A tryptophan lies among hydrophobic strand residues at one end of this site on the bacterial transcription-repair coupling factor, next to a helical surface that mixes nonpolar and charged side chains.

Target sequence: MLVHSVLFWLRPDLSPADRNAFRAGLESLRAAKTVESLYIGCPAPTPDRPVIDRSYAFALTIVFKDVAAHDAYQVDPLHLAFVENHKAKWTRVQIYDAA

Starting 93-residue minibinder: DVDKALIVGMLVMEDYEKNGVGSEAKGQEFRKMAKRLAAEAEEEDVKQAARDVVKAIEDFIGSGLTSEEKAEELKKKMVALMRALAKYEPFFV

Predicted starting complex, target first:
């Protein structure tokens, strides 16, 4: 099992429509062939603590069977289309892969 | 565009998986895109991975886009190219 977590920081000048399109784009990744599960969230309304980073716009969490499934996802046409359509919307990405 | 090249390459693989044979037109388009990337990339490891993709797509085309062995080798080289690109292109998420 591989847990693939991606945090996105978005351009501050994105319209609400652009932000909605970005979120819909993330949701569309659920259909990629090797994705077992997928979750999308924004910074949660938990109490403010120094160890909590709320500066990101969206968190994407994907569970894969293994590294091979993750690698197949990276070149899946749905993932490549998401990247092509939306890469100009983010200013920073942070990835955590845990197995 | 790098992500467009990978999309066309994966469409070649998808056609092969569905029909037992890849599309000649898409195969030739992908070969041209991979050659351009090999020539234009700034980073040597990207250039080398792109050259490996060129060899793999040419071998697959040479098999009539029907060889399982050549198709699998192409897929491996495309993943290796993706891994090399990801070091320099933060949009692979």
């Amino acid at each position: 099992m591989l847990v693939h977590s991606v945090l996105f920081w978005l351009r501050p000048d994105l319209s609400p429509a652009d932000r909605n399109a970005f979120r819909a784009g993330l949701e569309s990744l659920r259909a990629a062939k090797t994705v077992e599960s997928l979750y999308i969230g924004c910074p949660a309304p938990t109490p403010d603590r120094p160890v909590i980073d709320r500066s990101y716009a969206f968190a994407l969490t994907i569970v894969f069977k293994d590294v091979a499934a993750h690698d197949a996802y990276q070149v899946d046409p749905l993932h490549l289309a998401f990247v092509e359509n939306h890469k100009a919307k983010w200013t920073r990405v942070q990835i955590y892969d845990a197995a | 565009d790098v992500d467009k090249a990978l999309i066309v390459g994966m469409l070649v693989m998808e056609d092969y998986e569905k029909n037992g044979v890849g599309s000649e037109a898409k195969g030739q388009e992908f070969r041209k895109m991979a050659k351009r990337l090999a020539a234009e990339a700034e980073e040597e490891d990207v250039k080398q991975a792109a050259r490996d993709v060129v060899k793999a797509i040419e071998d697959f085309i040479g098999s009539g886009l029907t060889s399982e062995e050549k198709a699998e080798e192409l897929k491996k080289k495309m993943v290796a190219l993706m891994r090399a690109l990801a070091k320099y292109e933060p949009f692979f998420v």

The binder meets the site through helices 1 and 4 and its terminal loops. Every structure and outcome here comes from computational prediction; none is measured in an assay.

## Trial 1: D3L

Binder Asp3, in helix 1, forms a salt bridge with target Lys87 but sits near the like-charged Glu84. Under D3L, the interface is predicted to become much stronger, and the variant becomes the current lead. Leu3 packs against target Val83, Glu84 and Lys87, while binder Val93 loses contact with target Phe82. Nonpolar packing and relief of repulsion probably outweigh the lost salt bridge.

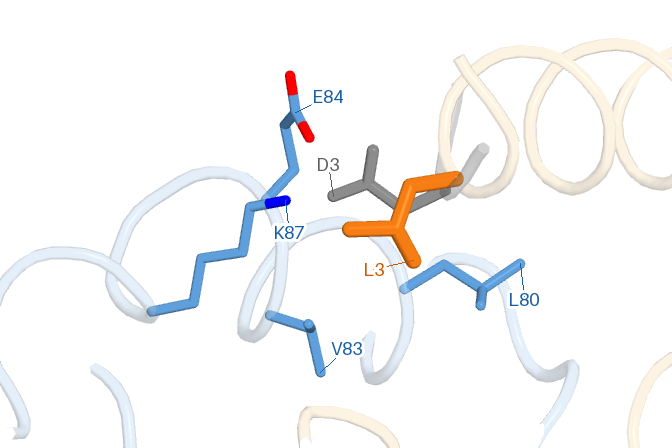
D3L, with the old side chain gray, the new one orange, and target Leu80, Val83, Glu84 and Lys87 blue. In every panel, a dashed line is a polar contact in that particular model; a bond that most other predictions lack is treated as absent in the text.

## Trial 2: R83Q+F91L

Binder Arg83, in helix 4, pairs with target Asp71, and Phe91, in the binder's C-terminal loop, rests on target Val83 and Lys87. Predicted binding for R83Q+F91L seems far weaker than for the current lead. No reliable bound arrangement emerges. Losing the charge, the aromatic ring or both could be responsible.

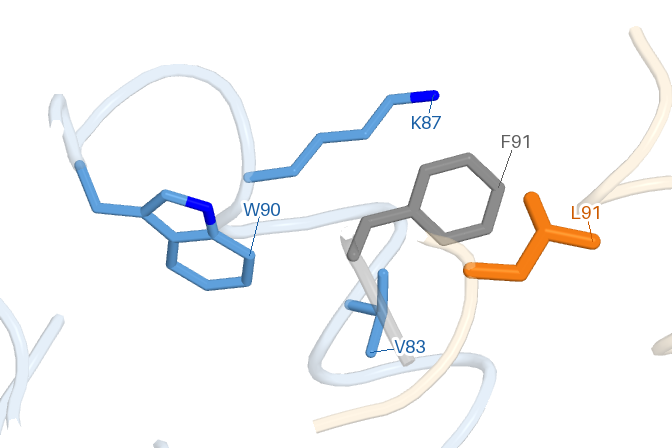
F91L with target Val83, Lys87 and Trp90.

## Trial 3: K77R+A80E

Binder Lys77 and Ala80, in helix 4, make no persistent target contact. The K77R+A80E variant is computed to bind about as strongly as the current lead and is not kept. Neither new side chain engages the target, which probably explains the tolerance.

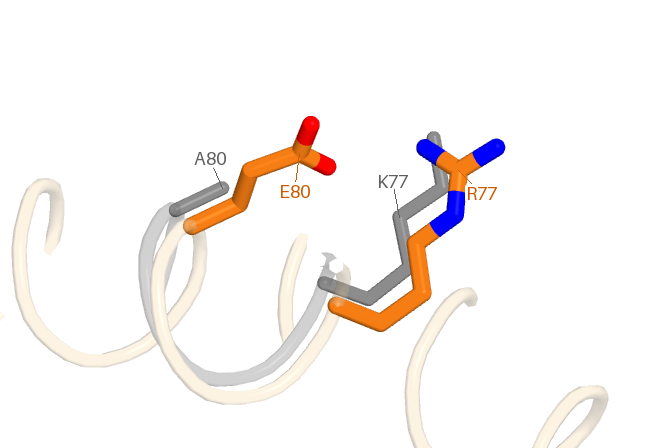
K77R+A80E, with no target residue near enough to draw.

## Trial 4: F92W

Binder Phe92, in the C-terminal loop, grazes target Gln74, Leu80 and Ile95. According to the model, F92W likely diminishes binding greatly. The variant cannot be placed on the target with confidence, so its contacts are unknown; the larger indole may not fit here.

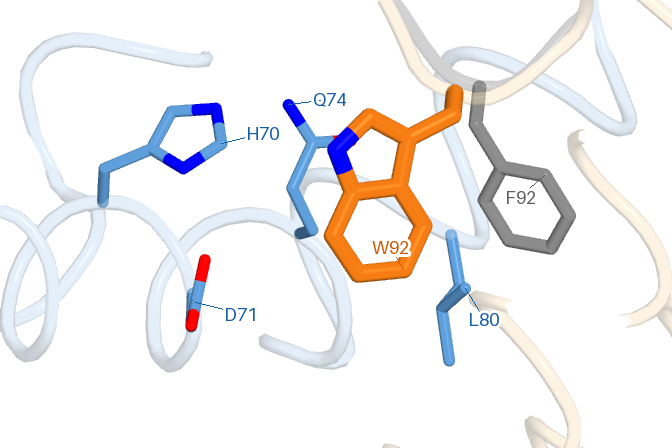
F92W with target His70, Asp71, Gln74 and Leu80.

## Trial 5: M78F

Binder Met78, in helix 4, lightly touches target Val75. Under M78F, the interface is expected to weaken. Phe78 packs against Val75, and binder Leu3 and Phe92 gain contacts with target Leu80 and Gln74, respectively. However, binder Leu3 and Phe91 both lose target Lys87, suggesting that the rigid ring shifts how the binder sits.

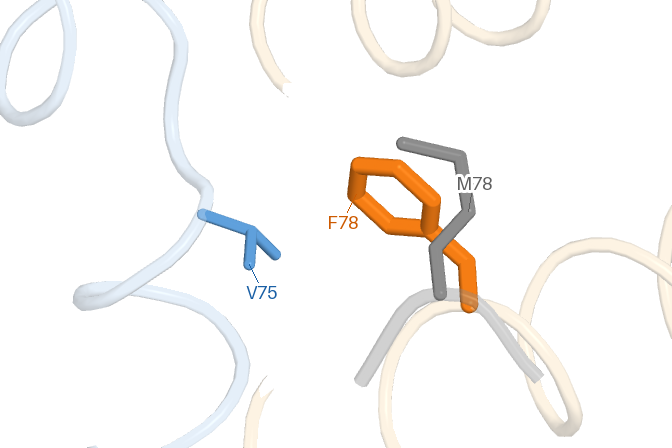
M78F with target Val75.

## Trial 6: D1S+K75Y

The binder's N-terminal Asp1 lies near target Glu84, while binder Lys75 has no stable partner on the target. Modelled binding strength for D1S+K75Y seems far higher than for the current lead, and both edits are carried forward. Ser1 brushes Glu84, Tyr75 skims target Asp71, Ala72 and Val75, and binder Met82 leaves Asp71. Reduced repulsion and the new aromatic surface may both help, but this trial cannot separate them.

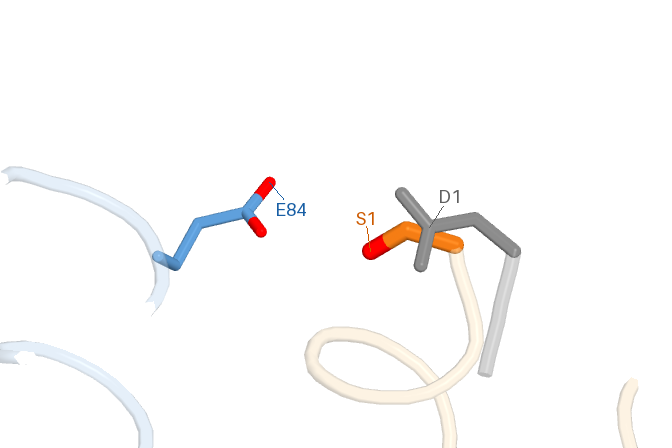
D1S with target Glu84.

## Trial 7: V93L

The binder's last residue, Val93, makes a backbone hydrogen bond to target His4 and nestles among target Val6, Phe8, Trp90 and Val93. The V93L variant is predicted to bind far more weakly than the current lead. Leu93 keeps the His4 bond, adds one to target Gln74, and exchanges target Val6 for Val83. The longer side chain probably seats differently in a pocket suited to valine.

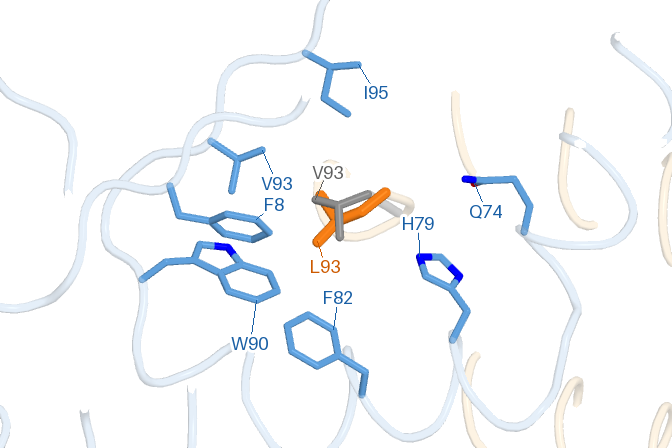
V93L with target Phe8, Gln74, Trp90, Val93 and their neighbors.

## Trial 8: P90I+V93K

Binder Pro90, in the C-terminal loop, just reaches target Val93, and binder Val93 fills the pocket. In the model, P90I+V93K likely diminishes binding sharply. Ile90 makes no lasting contact. Lys93 forms backbone hydrogen bonds to target His4 and His79 but loses Val6 and Phe8. A charge in a nonpolar pocket is a plausible cause, although removing proline may also loosen the loop.

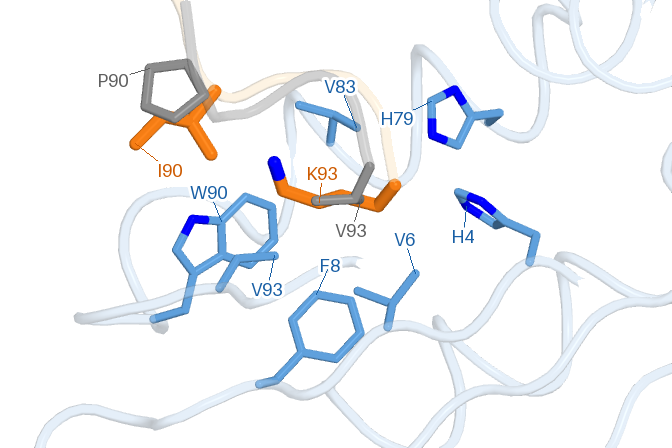
P90I+V93K with target His4, Val6, Phe8, His79, Val83, Trp90 and Val93.

## Trial 9: K32E

Binder Lys32, in helix 2, has no regular contact with the target. Under K32E, the predicted interface becomes neither stronger nor weaker, and the current lead stands. Glu32 also stays off the target, so the charge reversal probably goes unfelt.

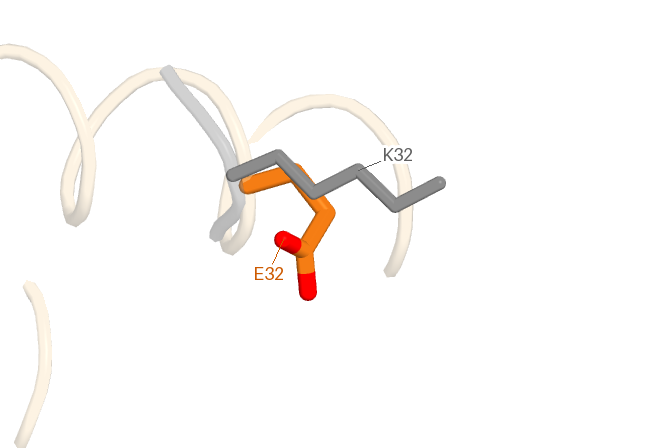
K32E, with no target residue within drawing range.

## Trial 10: Y75L

Binder Tyr75 skims target Asp71, Ala72 and Val75. Computed binding strength for Y75L seems far lower than for the current lead. Leu75 retains only a faint contact with Val75, and binder Met82 returns to Asp71. Hydrophobicity alone apparently cannot replace tyrosine's reach and shape.

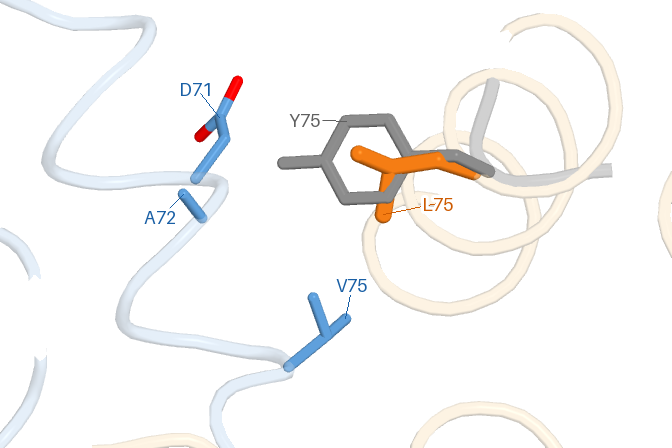
Y75L with target Asp71, Ala72 and Val75.

## Trial 11: Y75N

Y75N replaces the same lightly contacting binder tyrosine with a small amide. This binder is expected to bind much more weakly than the current lead. Asn75 has no sustained target contact, and binder Met82 again meets target Asp71. Together with Y75L, this suggests that tyrosine matters more than its light contacts imply.

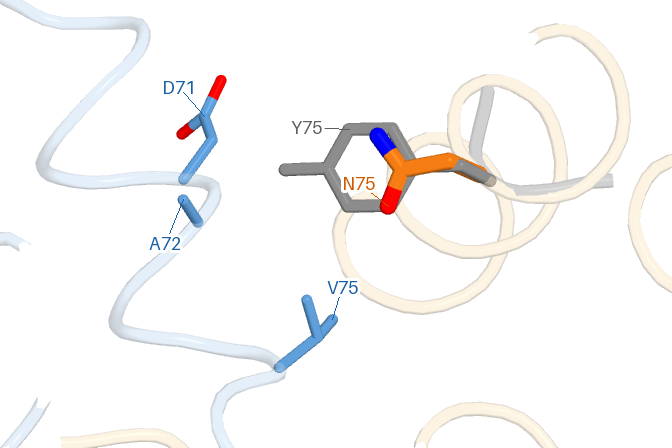
Y75N with target Asp71, Ala72 and Val75.

## Trial 12: M78I

Binder Met78 makes only marginal contact with target Val75. From what the model says, M78I likely enhances binding, and the edit joins the current lead. Ile78 touches Val75 just as lightly, so the contacts do not explain the gain. A compact branched side chain may support helix 4 better than flexible methionine or bulky phenylalanine.

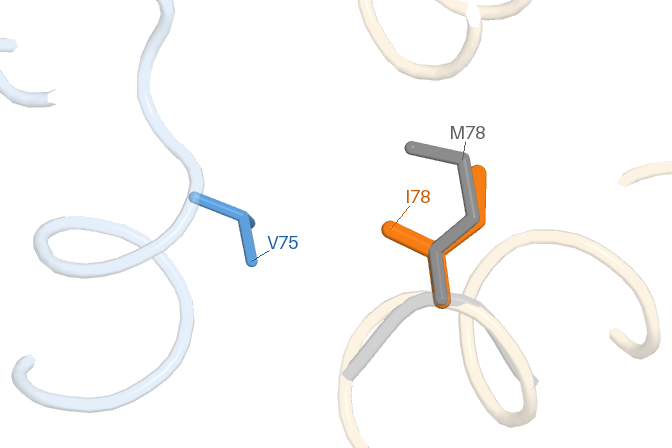
M78I with target Val75.

## Trial 13: F91Y

Binder Phe91 lies against target Val83 and Lys87. Under F91Y, the modelled interface stays about as strong, and the edit is not kept. Tyr91 preserves both contacts, suggesting that the ring matters and the hydroxyl is tolerated. Elsewhere, binder Ile78 settles onto target Val75 and binder Glu14 approaches the like-charged target Asp76.

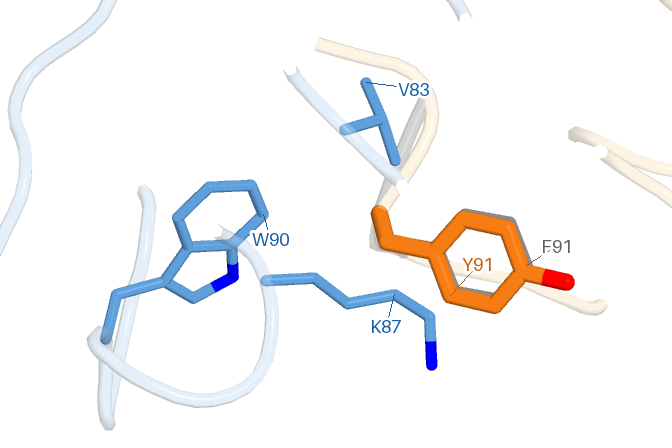
F91Y with target Val83, Lys87 and Trp90.

## Trial 14: F91Y+F92R

Binder Phe91 covers target Val83 and Lys87, while binder Phe92 grazes target Gln74, Leu80 and Ile95. Predicted binding strength for F91Y+F92R seems lower than for the current lead. Tyr91 loses Val83, and Arg92 only brushes target Val93 and Ile95. The binder's N-terminal region gains contacts with target Ala81 and Glu84, but its Leu3 leaves target Lys87, its Glu17 loses a salt bridge to target Lys33, and its Val93 loses the His4 bond. Since F91Y alone is neutral, arginine probably displaces the loop.

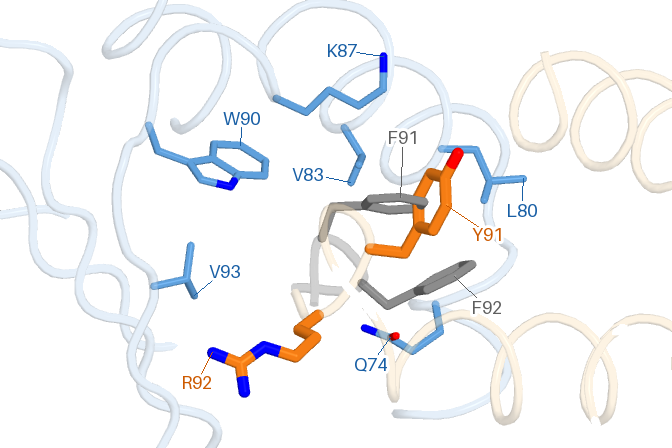
F91Y+F92R with target Gln74, Leu80, Val83, Lys87, Trp90 and Val93.

## Trial 15: I7R

Binder Ile7, in helix 1, rests on target Leu80. The I7R variant is computed to bind about as strongly as the current lead, which is retained. Arg7 contacts target Pro77 and Leu80, binder Met82 gains target Asp71, and the salt bridge to target Lys33 disappears. Arginine's aliphatic stem probably stands in for isoleucine.

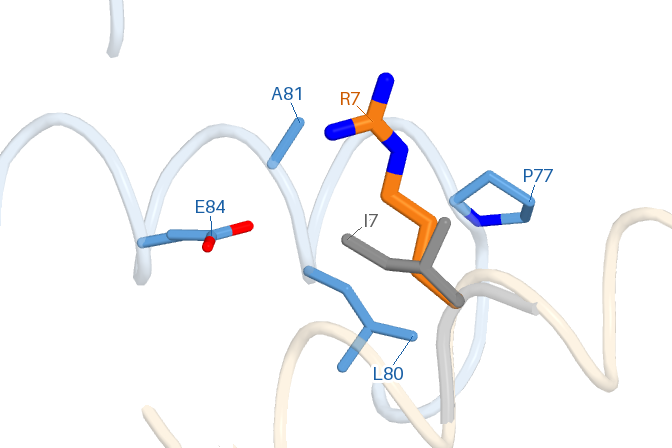
I7R with target Pro77, Leu80, Ala81 and Glu84.

## Trial 16: V93H

Binder Val93 occupies the pocket formed by target Val6, Phe8, Trp90 and Val93. The model indicates that V93H likely diminishes binding greatly. His93 makes backbone hydrogen bonds to target His4 and Gln74 and gains target Phe82, but loses target Val93. Although contacts remain plentiful, a larger polar ring probably fits the pocket poorly.

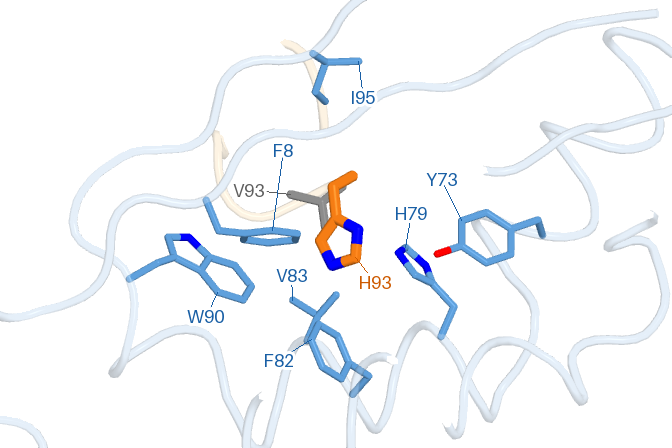
V93H with target Phe8, Phe82, Trp90 and surrounding residues.

## Trial 17: V79K

Binder Val79, in helix 4, packs against target Asp71 and Val75. Under V79K, the interface is predicted to become much weaker. Lys79 keeps Val75 but loses Asp71, forming no salt bridge despite the opposite charge. The position appears to suit a short nonpolar side chain.

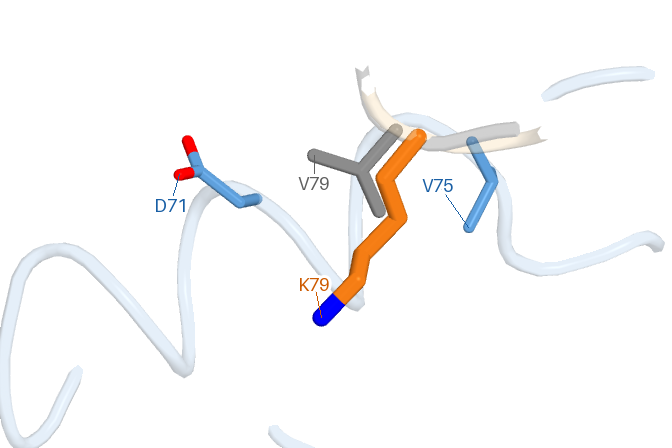
V79K with target Asp71 and Val75.

## Trial 18: M82Q

Binder Met82, in helix 4, lies across target Gln74 and Val75. Modelled binding strength for M82Q seems level with the current lead, and the edit is not adopted. Gln82 keeps both contacts and hydrogen-bonds to Gln74, perhaps just repaying the cost of desolvating its amide. Binder Ile78 and Phe92 pack more closely on the target, while binder Glu14 nears target Asp76.

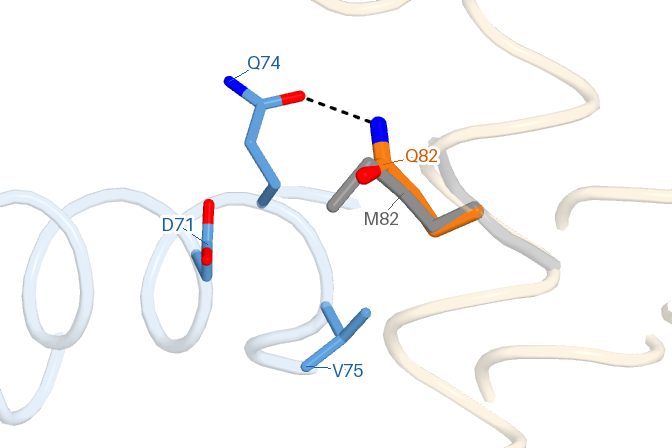
M82Q with target Asp71, Gln74 and Val75.

## Trial 19: F92Y

Binder Phe92 lightly contacts target Gln74, Leu80 and Ile95. The F92Y variant is expected to bind more weakly than the current lead. Tyr92 keeps the same contacts, which leaves the loss unexplained. Binder Glu14 approaches target Asp76, but it also does so in neutral variants. The hydroxyl may simply be poorly accommodated.

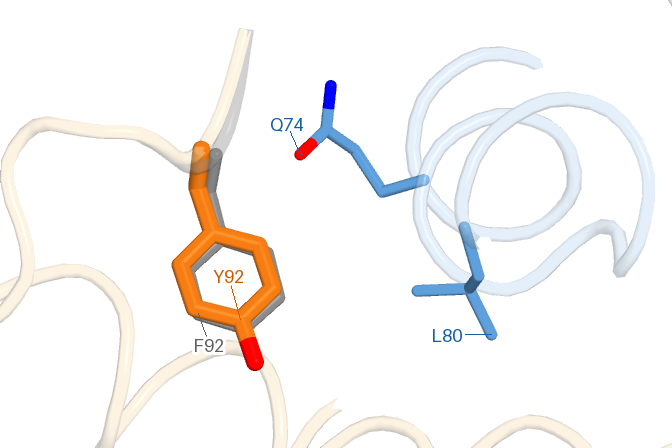
F92Y with target Gln74 and Leu80.

## Final design and target preferences

The best design is the lead from trial 12, D1S+D3L+K75Y+M78I. It is predicted to bind far more strongly than the start, with a confidently modelled interface.

Final sequence: SVLKALIVGMLVMEDYEKNGVGSEAKGQEFRKMAKRLAAEAEEEDVKQAARDVVKAIEDFIGSGLTSEEKAEELYKKIVALMRALAKYEPFFV

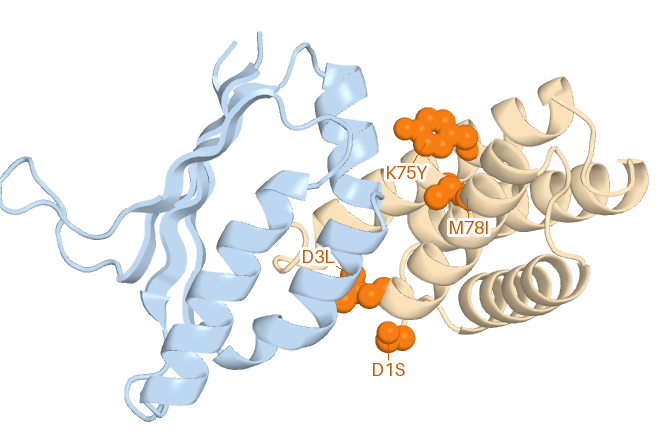
The final complex, with the target pale blue, the binder pale orange, and side chains that differ from the start as orange spheres.

The predictions favor a small, branched, nonpolar residue at binder position 93, with its backbone bonded to target His4 and its side chain in the pocket beside target Trp90. Valine outperforms every replacement tried. Next to it, they favor phenylalanine at binder position 92 and phenylalanine or tyrosine at 91.

On binder helix 1, they favor leucine at position 3, against target Val83, Glu84 and Lys87, while position 7 accepts isoleucine or arginine. Binder Leu6 and Met10 add nonpolar packing but are untested. Facing target Asp71 and Val75, the preferred binder residues are Tyr75, Ile78 and Val79, with methionine or glutamine at 82. Binder Arg83 supplies a salt bridge whose separate contribution is unknown.

The predictions disfavor acidic side chains close to target Glu84, larger or more polar residues at binder positions 92 and 93, phenylalanine at 78, lysine at 79, and smaller substitutes for Tyr75.